Antibody substitutions against a bacterial plasmid maintenance system killer protein

A lone arginine sits on a strand in this site on the bacterial plasmid maintenance system killer protein, a surface that also carries several aspartates and some hydrophobic side chains. The binder is an antibody Fv with a heavy chain (HC) and a light chain (LC). All structures and outcomes here are computed rather than measured, with binding predicted from how a model scores the interface.

Target sequence: MIINFADKVTEDIFNGLDSKAARSVPQTIWRTAVRKLDMINAAAEIRDLRVPPANRLEKLKGNLSDFYSIRINDQYRIIFRWNNHNAEDVLITDYH

Starting design: VH: QVQLQESGPGLVKPSETLSLTCTVSGFSISRYNSHWVRQAPGKGLEWLGVIKNSGGALYNTPFTSRLTISVDTSKNQFSLKLSSVTAADTAVYYCAREEALAYDHWGQGTLVTVSS VL: EIVLTQSPDFQSVTPKEKVTITCRASQSISTLLHWYQQKPDQSPKLLIKHAYTLQSGIPSRFSGSGSGTDFTLTINSLEAEDAATYYCQQIFASPTTFGQGTKLEIK

Here is the predicted structure of the unmutated complex.
């Protein structure tokens, strides 16, 4: 379950709000972003996010060693902390 | 209401240990990651390390052998100890709260001078 | 470690003008970059997080953009109180690092 978001942009997209903040992310990816965020919110364990394989679930390193990443597309990803059964600091990021 | 305040000696002799405490109010220190950052006079910002809300610490590489960051949750405080100081450690020392990966609140800073 | 290079180091600016400050990372850092303002004898103040998200309480004349290696902080109509030093910070890799700073003064 998602406990919180790292920014207003990600939160507004998850909640379906067409705000000025949400428009910092191209509207063309919003539907996919919401679907991926819903997967994170519904996951009981981190391994649930290995499916579908297109998520490309990976654990990040360094400052982000507490974070996992799943892909929205070739350019955008969602990063988040995973603690027990919850996702924290959930963030859509432009990863090109 | 969120406040952080650095405290400790403003003057430390070379080779001794610099010891600072950050007292926080308006939030529980156990819920946030807490950072130390310093700034030498006329210079930029340098990250020293973090004490995570989980209790673990990470240090910037040059400081791993002489820096300790610890937390006292009962006092809502976290501390910095930097051993074997030299004049190069003269700086303003800031504590900061991490919220959503950014440092949203900082203490006012305390100048520590390392001098004979 | 990741080096952040800001440009310019110093700029003397006229009120009401648009000001642009750049930050270049030595490798891609996605959008994991923050901007801080520091006035003389004060602690840093968070302005922009995650390259483009305005922090609560910060005037809308401030904006951020960029991803990867090239990032920009923009002040669309400079005010006298904006005279300060501005720092970028990357949080992509350990250790987290700051740019060298950009000092803005009012003409």
């Amino acid at each position: 379950m998602i406990i919180n978001f790292a920014d207003k942009v990600t939160e507004d997209i998850f909640n379906g709000l067409d705000s000025k903040a949400a428009r910092s992310v191209p509207q063309t990816i919003w539907r996919t972003a919401v679907r991926k965020l819903d997967m994170i919110n519904a996951a009981a364990e981190i391994r649930d996010l290995r499916v579908p394989p297109a998520n490309r679930l990976e654990k990040l390193k360094g400052n982000l060693s507490d974070f996992y990443s799943i892909r929205i597309n070739d350019q955008y990803r969602i990063i988040f902390r995973w603690n027990n059964h919850n996702a924290e600091d959930v963030l859509i990021t432009d990863y090109h | 209401q969120v406040q952080l305040q650095e405290s400790g000696p403003g003057l430390v002799k070379p080779s001794e240990t610099l010891s600072l405490t950050c007292t926080v109010s308006g939030f529980s220190i156990s819920r946030y990651n807490s950072h130390w950052v310093r700034q030498a006079p006329g210079k930029g910002l340098e990250w020293l390390g973090v004490i995570k809300n989980s209790g673990g610490a990470l240090y910037n590489t040059p400081f791993t052998s002489r820096l300790t960051i610890s937390v006292d949750t009962s006092k809502n405080q976290f501390s910095l100890k930097l051993s074997s100081v030299t004049a190069a450690d003269t700086a303003v020392y800031y504590c900061a709260r991490e919220e959503a990966l950014a440092y949203d609140h900082w203490g006012q800073g305390t100048l520590v001078t390392v001098s004979s | 470690e990741i080096v952040l290079t800001q440009s310019p180091d110093f700029q003397s600016v006229t009120p009401k003008e648009k000001v642009t400050i750049t930050c270049r990372a030595s490798q891609s850092i996605s959008t994991l970059l923050h901007w801080y303002q520091q006035k003389p004898d004060q602690s840093p103040k968070l302005l922009i997080k995650h390259a483009y998200t305005l922090q609560s309480g910060i005037p809308s004349r401030f904006s951020g953009s960029g991803s990867g290696t090239d990032f920009t902080l923009t002040i669309n109509s400079l005010e006298a109180e904006d005279a300060a030093t501005y720092y970028c910070q990357q949080i992509f890799a350990s250790p987290t690092t700051f740019g060298q700073g950009t000092k803005l003064e009012i003409k």

Numbering is sequential along each chain and follows no antibody scheme. Each mutant is compared with the reference, the best design so far, beginning with the starting design.

1. LC Thr96, in CDR-L3, only grazes target Asn63. What happens with valine in place of Thr96?

Prediction: The modelled interaction gets much stronger, and this mutant becomes the reference. Valine rests against Asn63, while HC Lys52 and LC Ser94 gain hydrogen bonds to the backbone of the same target loop. Exchanging a hydroxyl for a methyl group probably seats the loop more snugly.

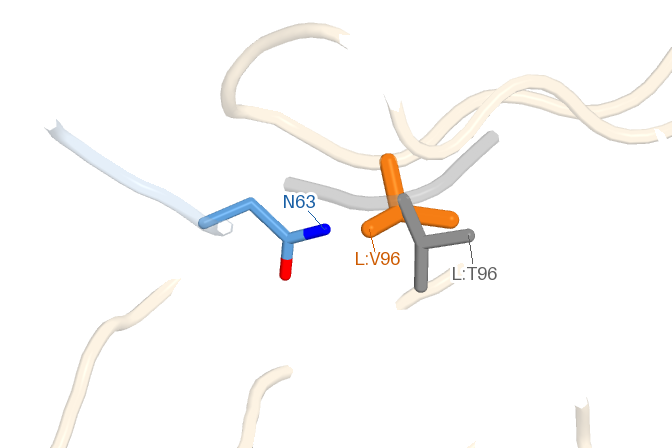
Valine (orange) in place of LC Thr96 (gray), with target Asn63 (blue). In every panel, a dashed line is a polar contact in that particular model; the text counts only contacts that most of the models share.

2. LC Ser94, also in CDR-L3, hydrogen-bonds to the backbone of target Asn63. How does aspartate in place of Ser94 fare?

Prediction: It is far inferior by the score, so serine stays. Aspartate loses the hydrogen bond and only skims target Gly62 and Asn63. A small neutral hydroxyl likely suits this backbone better than a carboxylate, which is costly to strip of water.

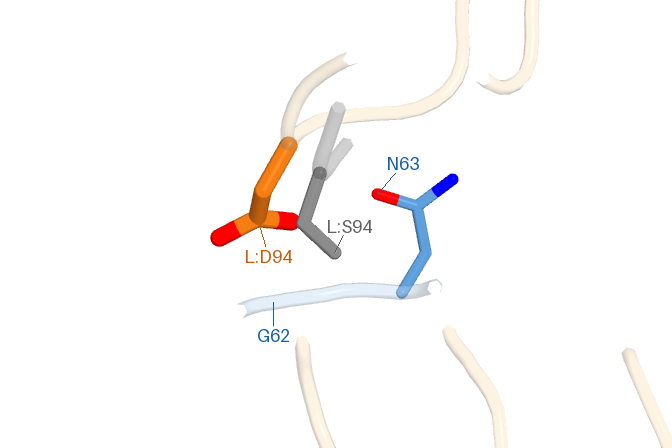
Aspartate in place of LC Ser94, with target Gly62 and Asn63.

3. HC Arg31, in CDR-H1, has no lasting contact with the target. What does lysine in place of Arg31 do?

Prediction: The two designs score about level, and the reference stands. Lysine finds no steady partner either, as might be expected when one positive side chain replaces another outside the contact surface.

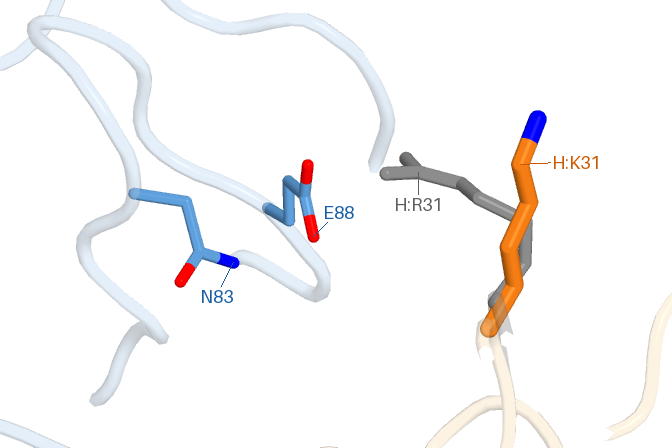
Lysine in place of HC Arg31, with target Asn83 and Glu88.

4. LC Tyr52, in CDR-L2, lies against target Val9 and Ser24. What follows from aspartate in place of Tyr52?

Prediction: This mutant comes out behind in the prediction and is set aside. Aspartate hardly reaches target Lys8 and Val9, and contacts lapse elsewhere, including the bond from HC Lys52 to the target Gly62 backbone. A new negative charge near target Asp7 may be the cause.

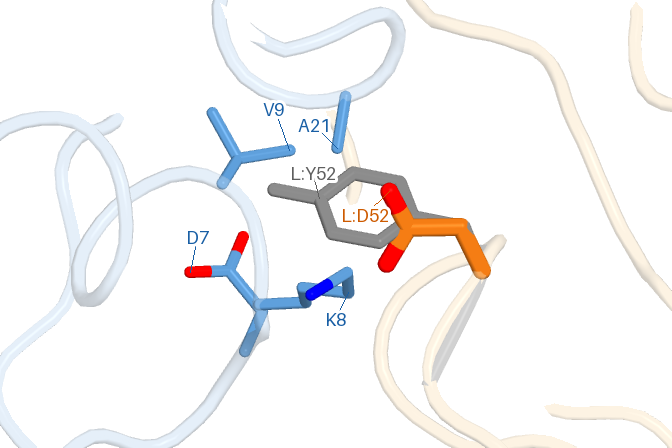
Aspartate in place of LC Tyr52, with the old binder laid onto the new pose and target Asp7, Lys8, Val9 and Ala21.

5. LC Ile29, in CDR-L1, makes no persistent contact with the target. How does valine in place of Ile29 compare?

Prediction: It is superior by the score and is carried forward. Valine also stays off the target, and LC Ser28 loses a hydrogen bond to the target His96 backbone. The contacts do not explain the gain.

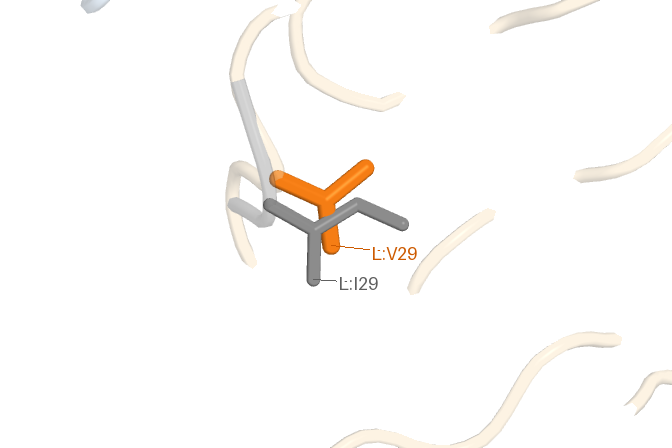
Valine in place of LC Ile29, with no target residue close enough to draw.

6. HC Lys52, in CDR-H2, hydrogen-bonds to target Ser65 and to the backbone of target Gly62 and Asn63. What is the effect of arginine in place of Lys52?

Prediction: The modelled interaction gets weaker, so lysine is kept. Of those bonds, arginine retains only the one to Gly62. Since the charge is unchanged, its broad, flat tip probably fits this loop less well than lysine's compact amine.

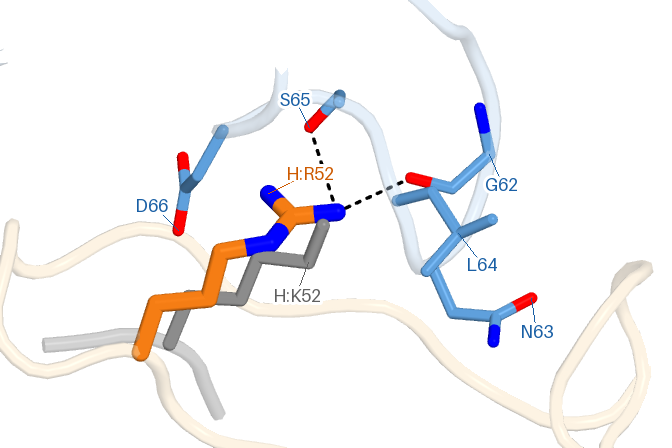
Arginine in place of HC Lys52, with target residues Gly62 through Asp66.

7. LC Tyr52 lies against target Val9 and Ser24, and the backbone of LC Ile91, in CDR-L3, hydrogen-bonds to target Asn63. What comes of serine in place of Tyr52 together with threonine in place of Ile91?

Prediction: The pair comes out ahead in the prediction, and both substitutions join the reference. Serine just brushes Val9, and threonine keeps the backbone bond. LC Leu32 now meets target Leu91, and LC Thr53 bonds to the target Lys8 backbone, although some contacts with target Ser65, Thr93 and Tyr95 go. The light chain may settle differently with smaller side chains, but neither substitution can be credited alone.

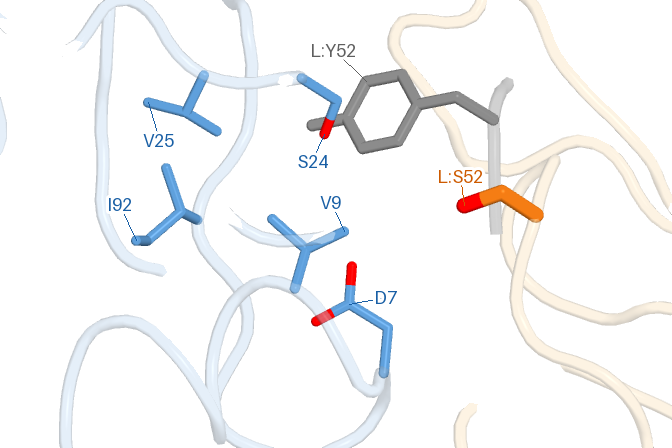
Serine in place of LC Tyr52, with target Asp7, Val9, Ser24, Val25 and Ile92.

8. HC Ser54, in CDR-H2, is in marginal contact with target Asp66, as is LC Ala93, in CDR-L3, with target Asn63. What about lysine in place of Ser54 and serine in place of Ala93?

Prediction: Modelled binding is essentially unchanged, and neither is adopted. Lysine grazes target Asn83, and serine grazes Asn63. Both seem too loosely engaged to add anything.

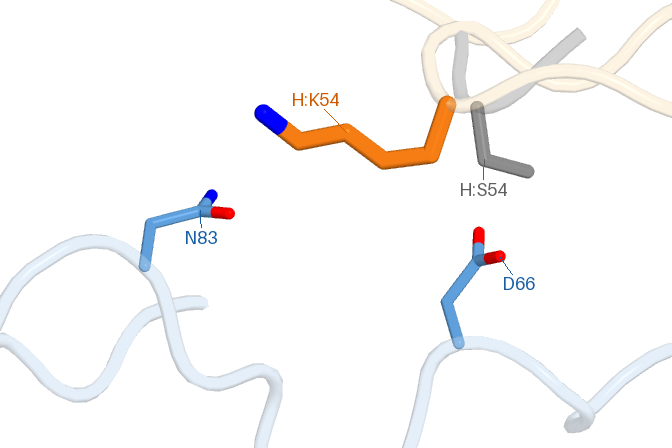
Lysine in place of HC Ser54, with target Asp66 and Asn83.

9. In the current reference, HC Lys52 lies against target Asp66, forms a salt bridge with it and bonds to the target Asn63 backbone. How does alanine in place of Lys52 perform?

Prediction: It falls far behind in the prediction, and lysine remains. Alanine scarcely reaches Asp66, and LC Ser94 also loses its bond to the Asn63 backbone. Lysine's length and charge apparently help hold this target loop against both chains.

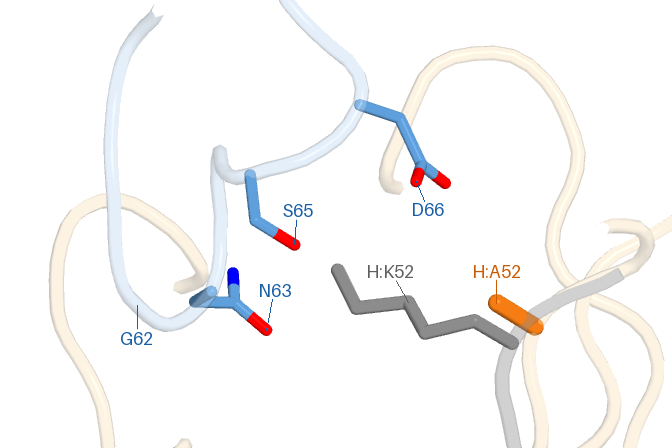
Alanine in place of HC Lys52, with target Gly62, Asn63, Ser65 and Asp66.

10. HC Lys52 engages target Asn63 and Asp66, while framework residue LC Lys49 lightly touches target Ala6. What results from histidine in place of Lys52 and isoleucine in place of Lys49?

Prediction: By the score this mutant is greatly inferior, and the reference holds. The model cannot place it on the target with confidence, so no new contacts can be read. A shorter, mostly neutral histidine would plausibly lose the salt bridge, though the LC substitution may contribute too.

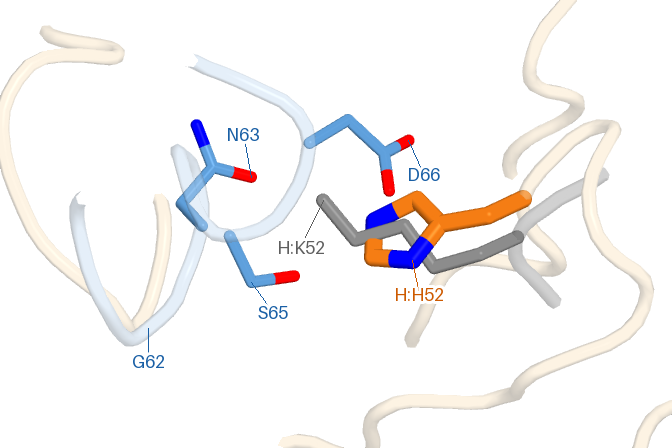
Histidine in place of HC Lys52, with target Gly62, Asn63, Ser65 and Asp66.

11. HC Asn33, in CDR-H1, hydrogen-bonds to target Asp66, and HC Ala100, in CDR-H3, sits against target Ala6 and Asp89. What happens with tyrosine in place of Asn33 and arginine in place of Ala100?

Prediction: The modelled interaction gets much weaker, and both are dropped. No reliable arrangement of the complex emerges. Either large side chain could crowd a place where a small one fits, and their effects cannot be separated.

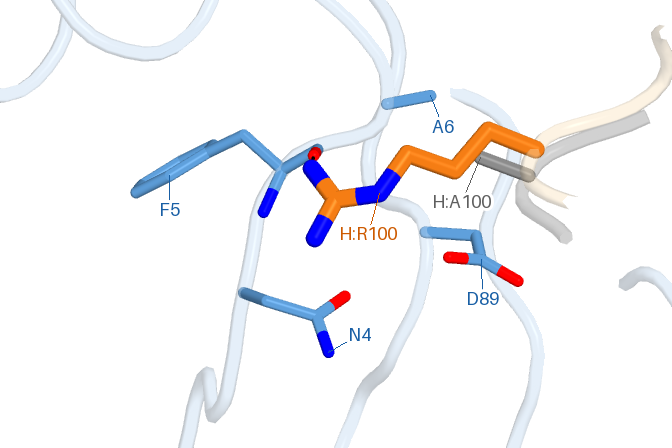
Arginine in place of HC Ala100, with target Asn4, Phe5, Ala6 and Asp89.

12. LC Thr91 bonds through its backbone to target Asn63. Where does serine in place of Thr91 rank?

Prediction: The result is a near tie, and threonine stays. Serine makes the same bond, as isoleucine does, which fits a main-chain contact that is available with any of these side chains.

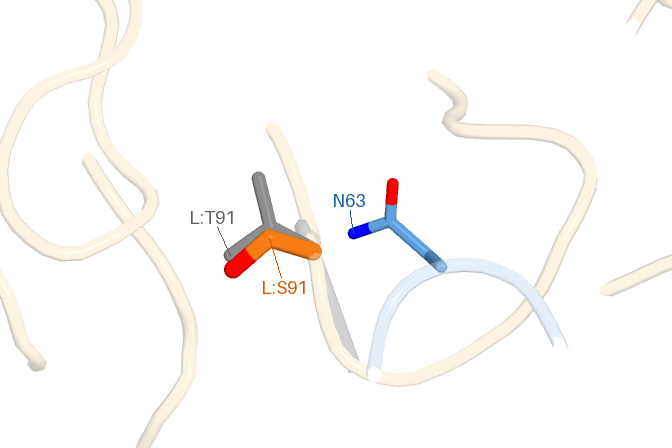
Serine in place of LC Thr91, with target Asn63.

13. HC Leu101, in CDR-H3, nestles against target Leu64 and Phe67. What does asparagine in place of Leu101 do?

Prediction: This mutant comes out far behind in the prediction, so leucine is retained. Its position on the target is too uncertain to assign contacts. Asparagine is roughly similar in shape but polar, which suggests that this patch needs a hydrophobic partner.

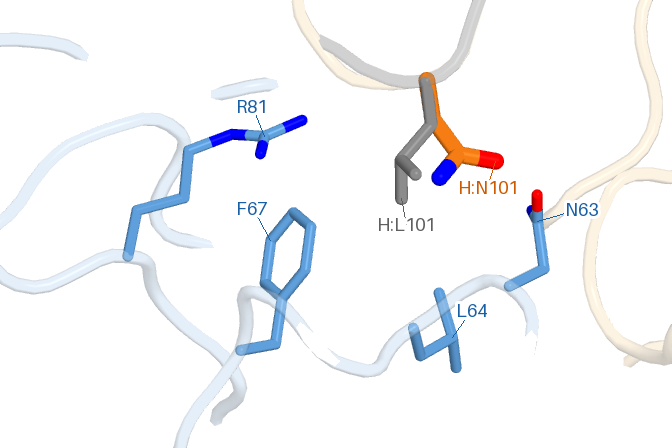
Asparagine in place of HC Leu101, laid onto the earlier design's pose, with target Asn63, Leu64, Phe67 and Arg81.

14. HC Leu58, in CDR-H2, rests on target Gly62. LC Thr53, in CDR-L2, lies against target Asp7 and bonds to the target Lys8 backbone. How do glutamate in place of Leu58 and aspartate in place of Thr53 fare?

Prediction: Together they weaken the modelled interaction, and neither is kept. Glutamate only skims Gly62 and target Asn63, while aspartate preserves threonine's contacts. HC Lys52 trades its Asn63 backbone bond for one to target Ser65. Lost packing, repulsion from Asp7, or both could be responsible.

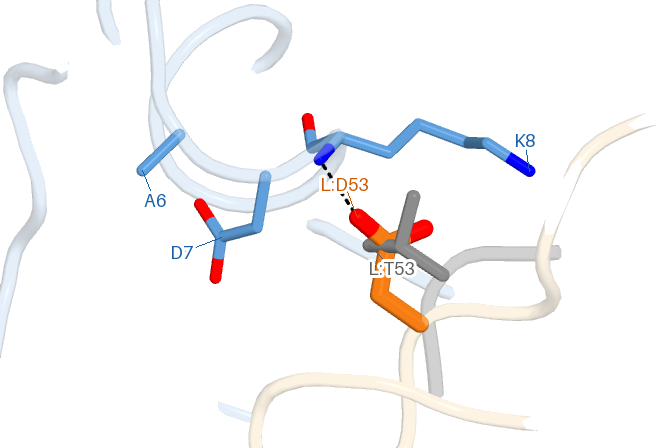
Aspartate in place of LC Thr53, with target Ala6, Asp7 and Lys8.

15. HC Ser54 grazes target Asp66, and LC Ser30, in CDR-L1, bonds to the target Asp94 backbone. What is the effect of asparagine in place of each serine?

Prediction: The mutant is far inferior by the score, leaving the reference as it is. HC Asn54 has no steady partner, while LC Asn30 keeps the backbone bond, lies against Asp94 and bonds to target Thr93. The HC Ala100 backbone gains a bond to target Asp89. However, LC Leu32 leaves target Leu91, and LC Ser94 loses its bond to target Asn63. These losses may outweigh the gains, though neither substitution can be singled out.

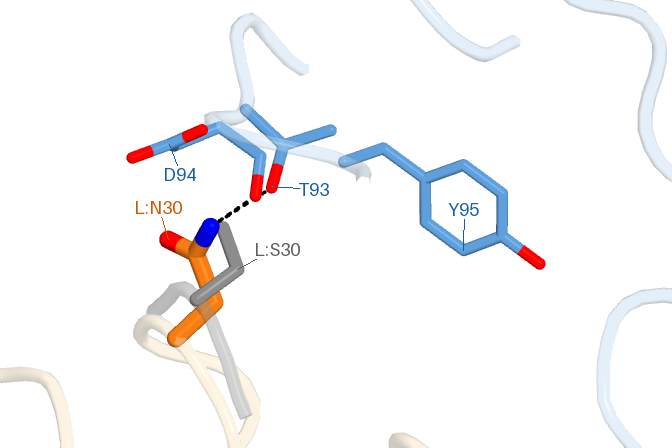
Asparagine in place of LC Ser30, with target Thr93, Asp94 and Tyr95.

16. HC Glu99, in CDR-H3, sits near the like charge of target Asp89. What follows from arginine in place of Glu99?

Prediction: Computed binding stays about the same, and glutamate remains. Arginine removes the like-charge pairing but makes no lasting target contact, and LC Ser94 loses its bond to the target Asn63 backbone. Any relief from repulsion may be small or offset by that loss.

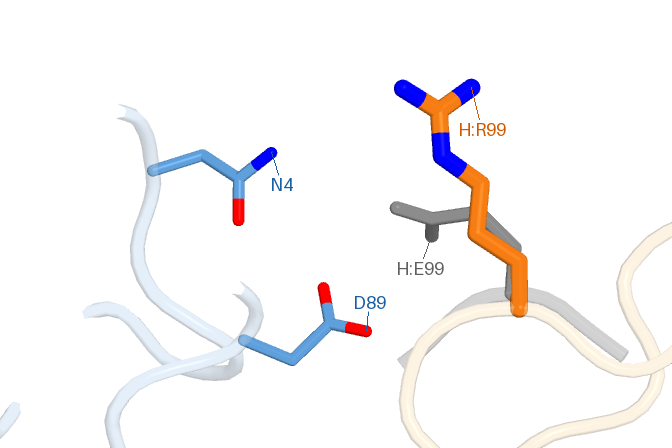
Arginine in place of HC Glu99, with target Asn4 and Asp89.

The best design overall is mutant 7, which is far ahead of the start in the prediction and has a confidently modelled interface. It carries valine in place of LC Ile29, serine in place of LC Tyr52, threonine in place of LC Ile91 and valine in place of LC Thr96.

Final design: VH: QVQLQESGPGLVKPSETLSLTCTVSGFSISRYNSHWVRQAPGKGLEWLGVIKNSGGALYNTPFTSRLTISVDTSKNQFSLKLSSVTAADTAVYYCAREEALAYDHWGQGTLVTVSS VL: EIVLTQSPDFQSVTPKEKVTITCRASQSVSTLLHWYQQKPDQSPKLLIKHASTLQSGIPSRFSGSGSGTDFTLTINSLEAEDAATYYCQQTFASPVTFGQGTKLEIK

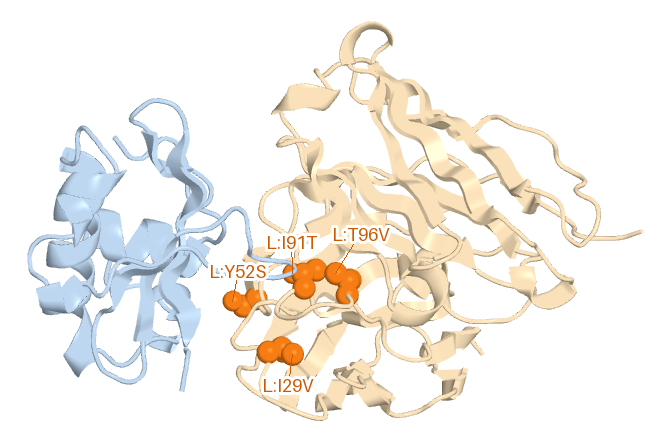
The whole final complex, with the target pale blue, the binder pale orange and side chains that differ from the start as orange spheres.

The predictions favor a binder that grips the target loop from Gly62 to Phe67. At HC position 52, lysine reaches target Asp66 and the Asn63 backbone, and neither arginine nor alanine matches it. Hydrophobic HC Leu101 covers target Leu64 and Phe67. Beside target Asn63, the model prefers small, neutral LC Ser94 and nonpolar LC Val96.

Around this core, the model pairs HC Glu98 with target Arg81, LC Phe92 with target Tyr95, and LC Leu32 and His50 with target Leu91, though no mutant tests these positions. Paired substitutions give more tentative support for compact HC Asn33, HC Ala100, LC Ser30 and LC Ser52, and for uncharged HC Leu58 and LC Thr53. LC Val29 is favored without any steady target contact.

The predictions argue against new carboxylates near target Asp7 or Asn63, a polar residue facing the hydrophobic patch, and added bulk where small side chains already fit. Above all, they favor keeping the lysine salt bridge, the leucine packing and the close fit around target Asn63.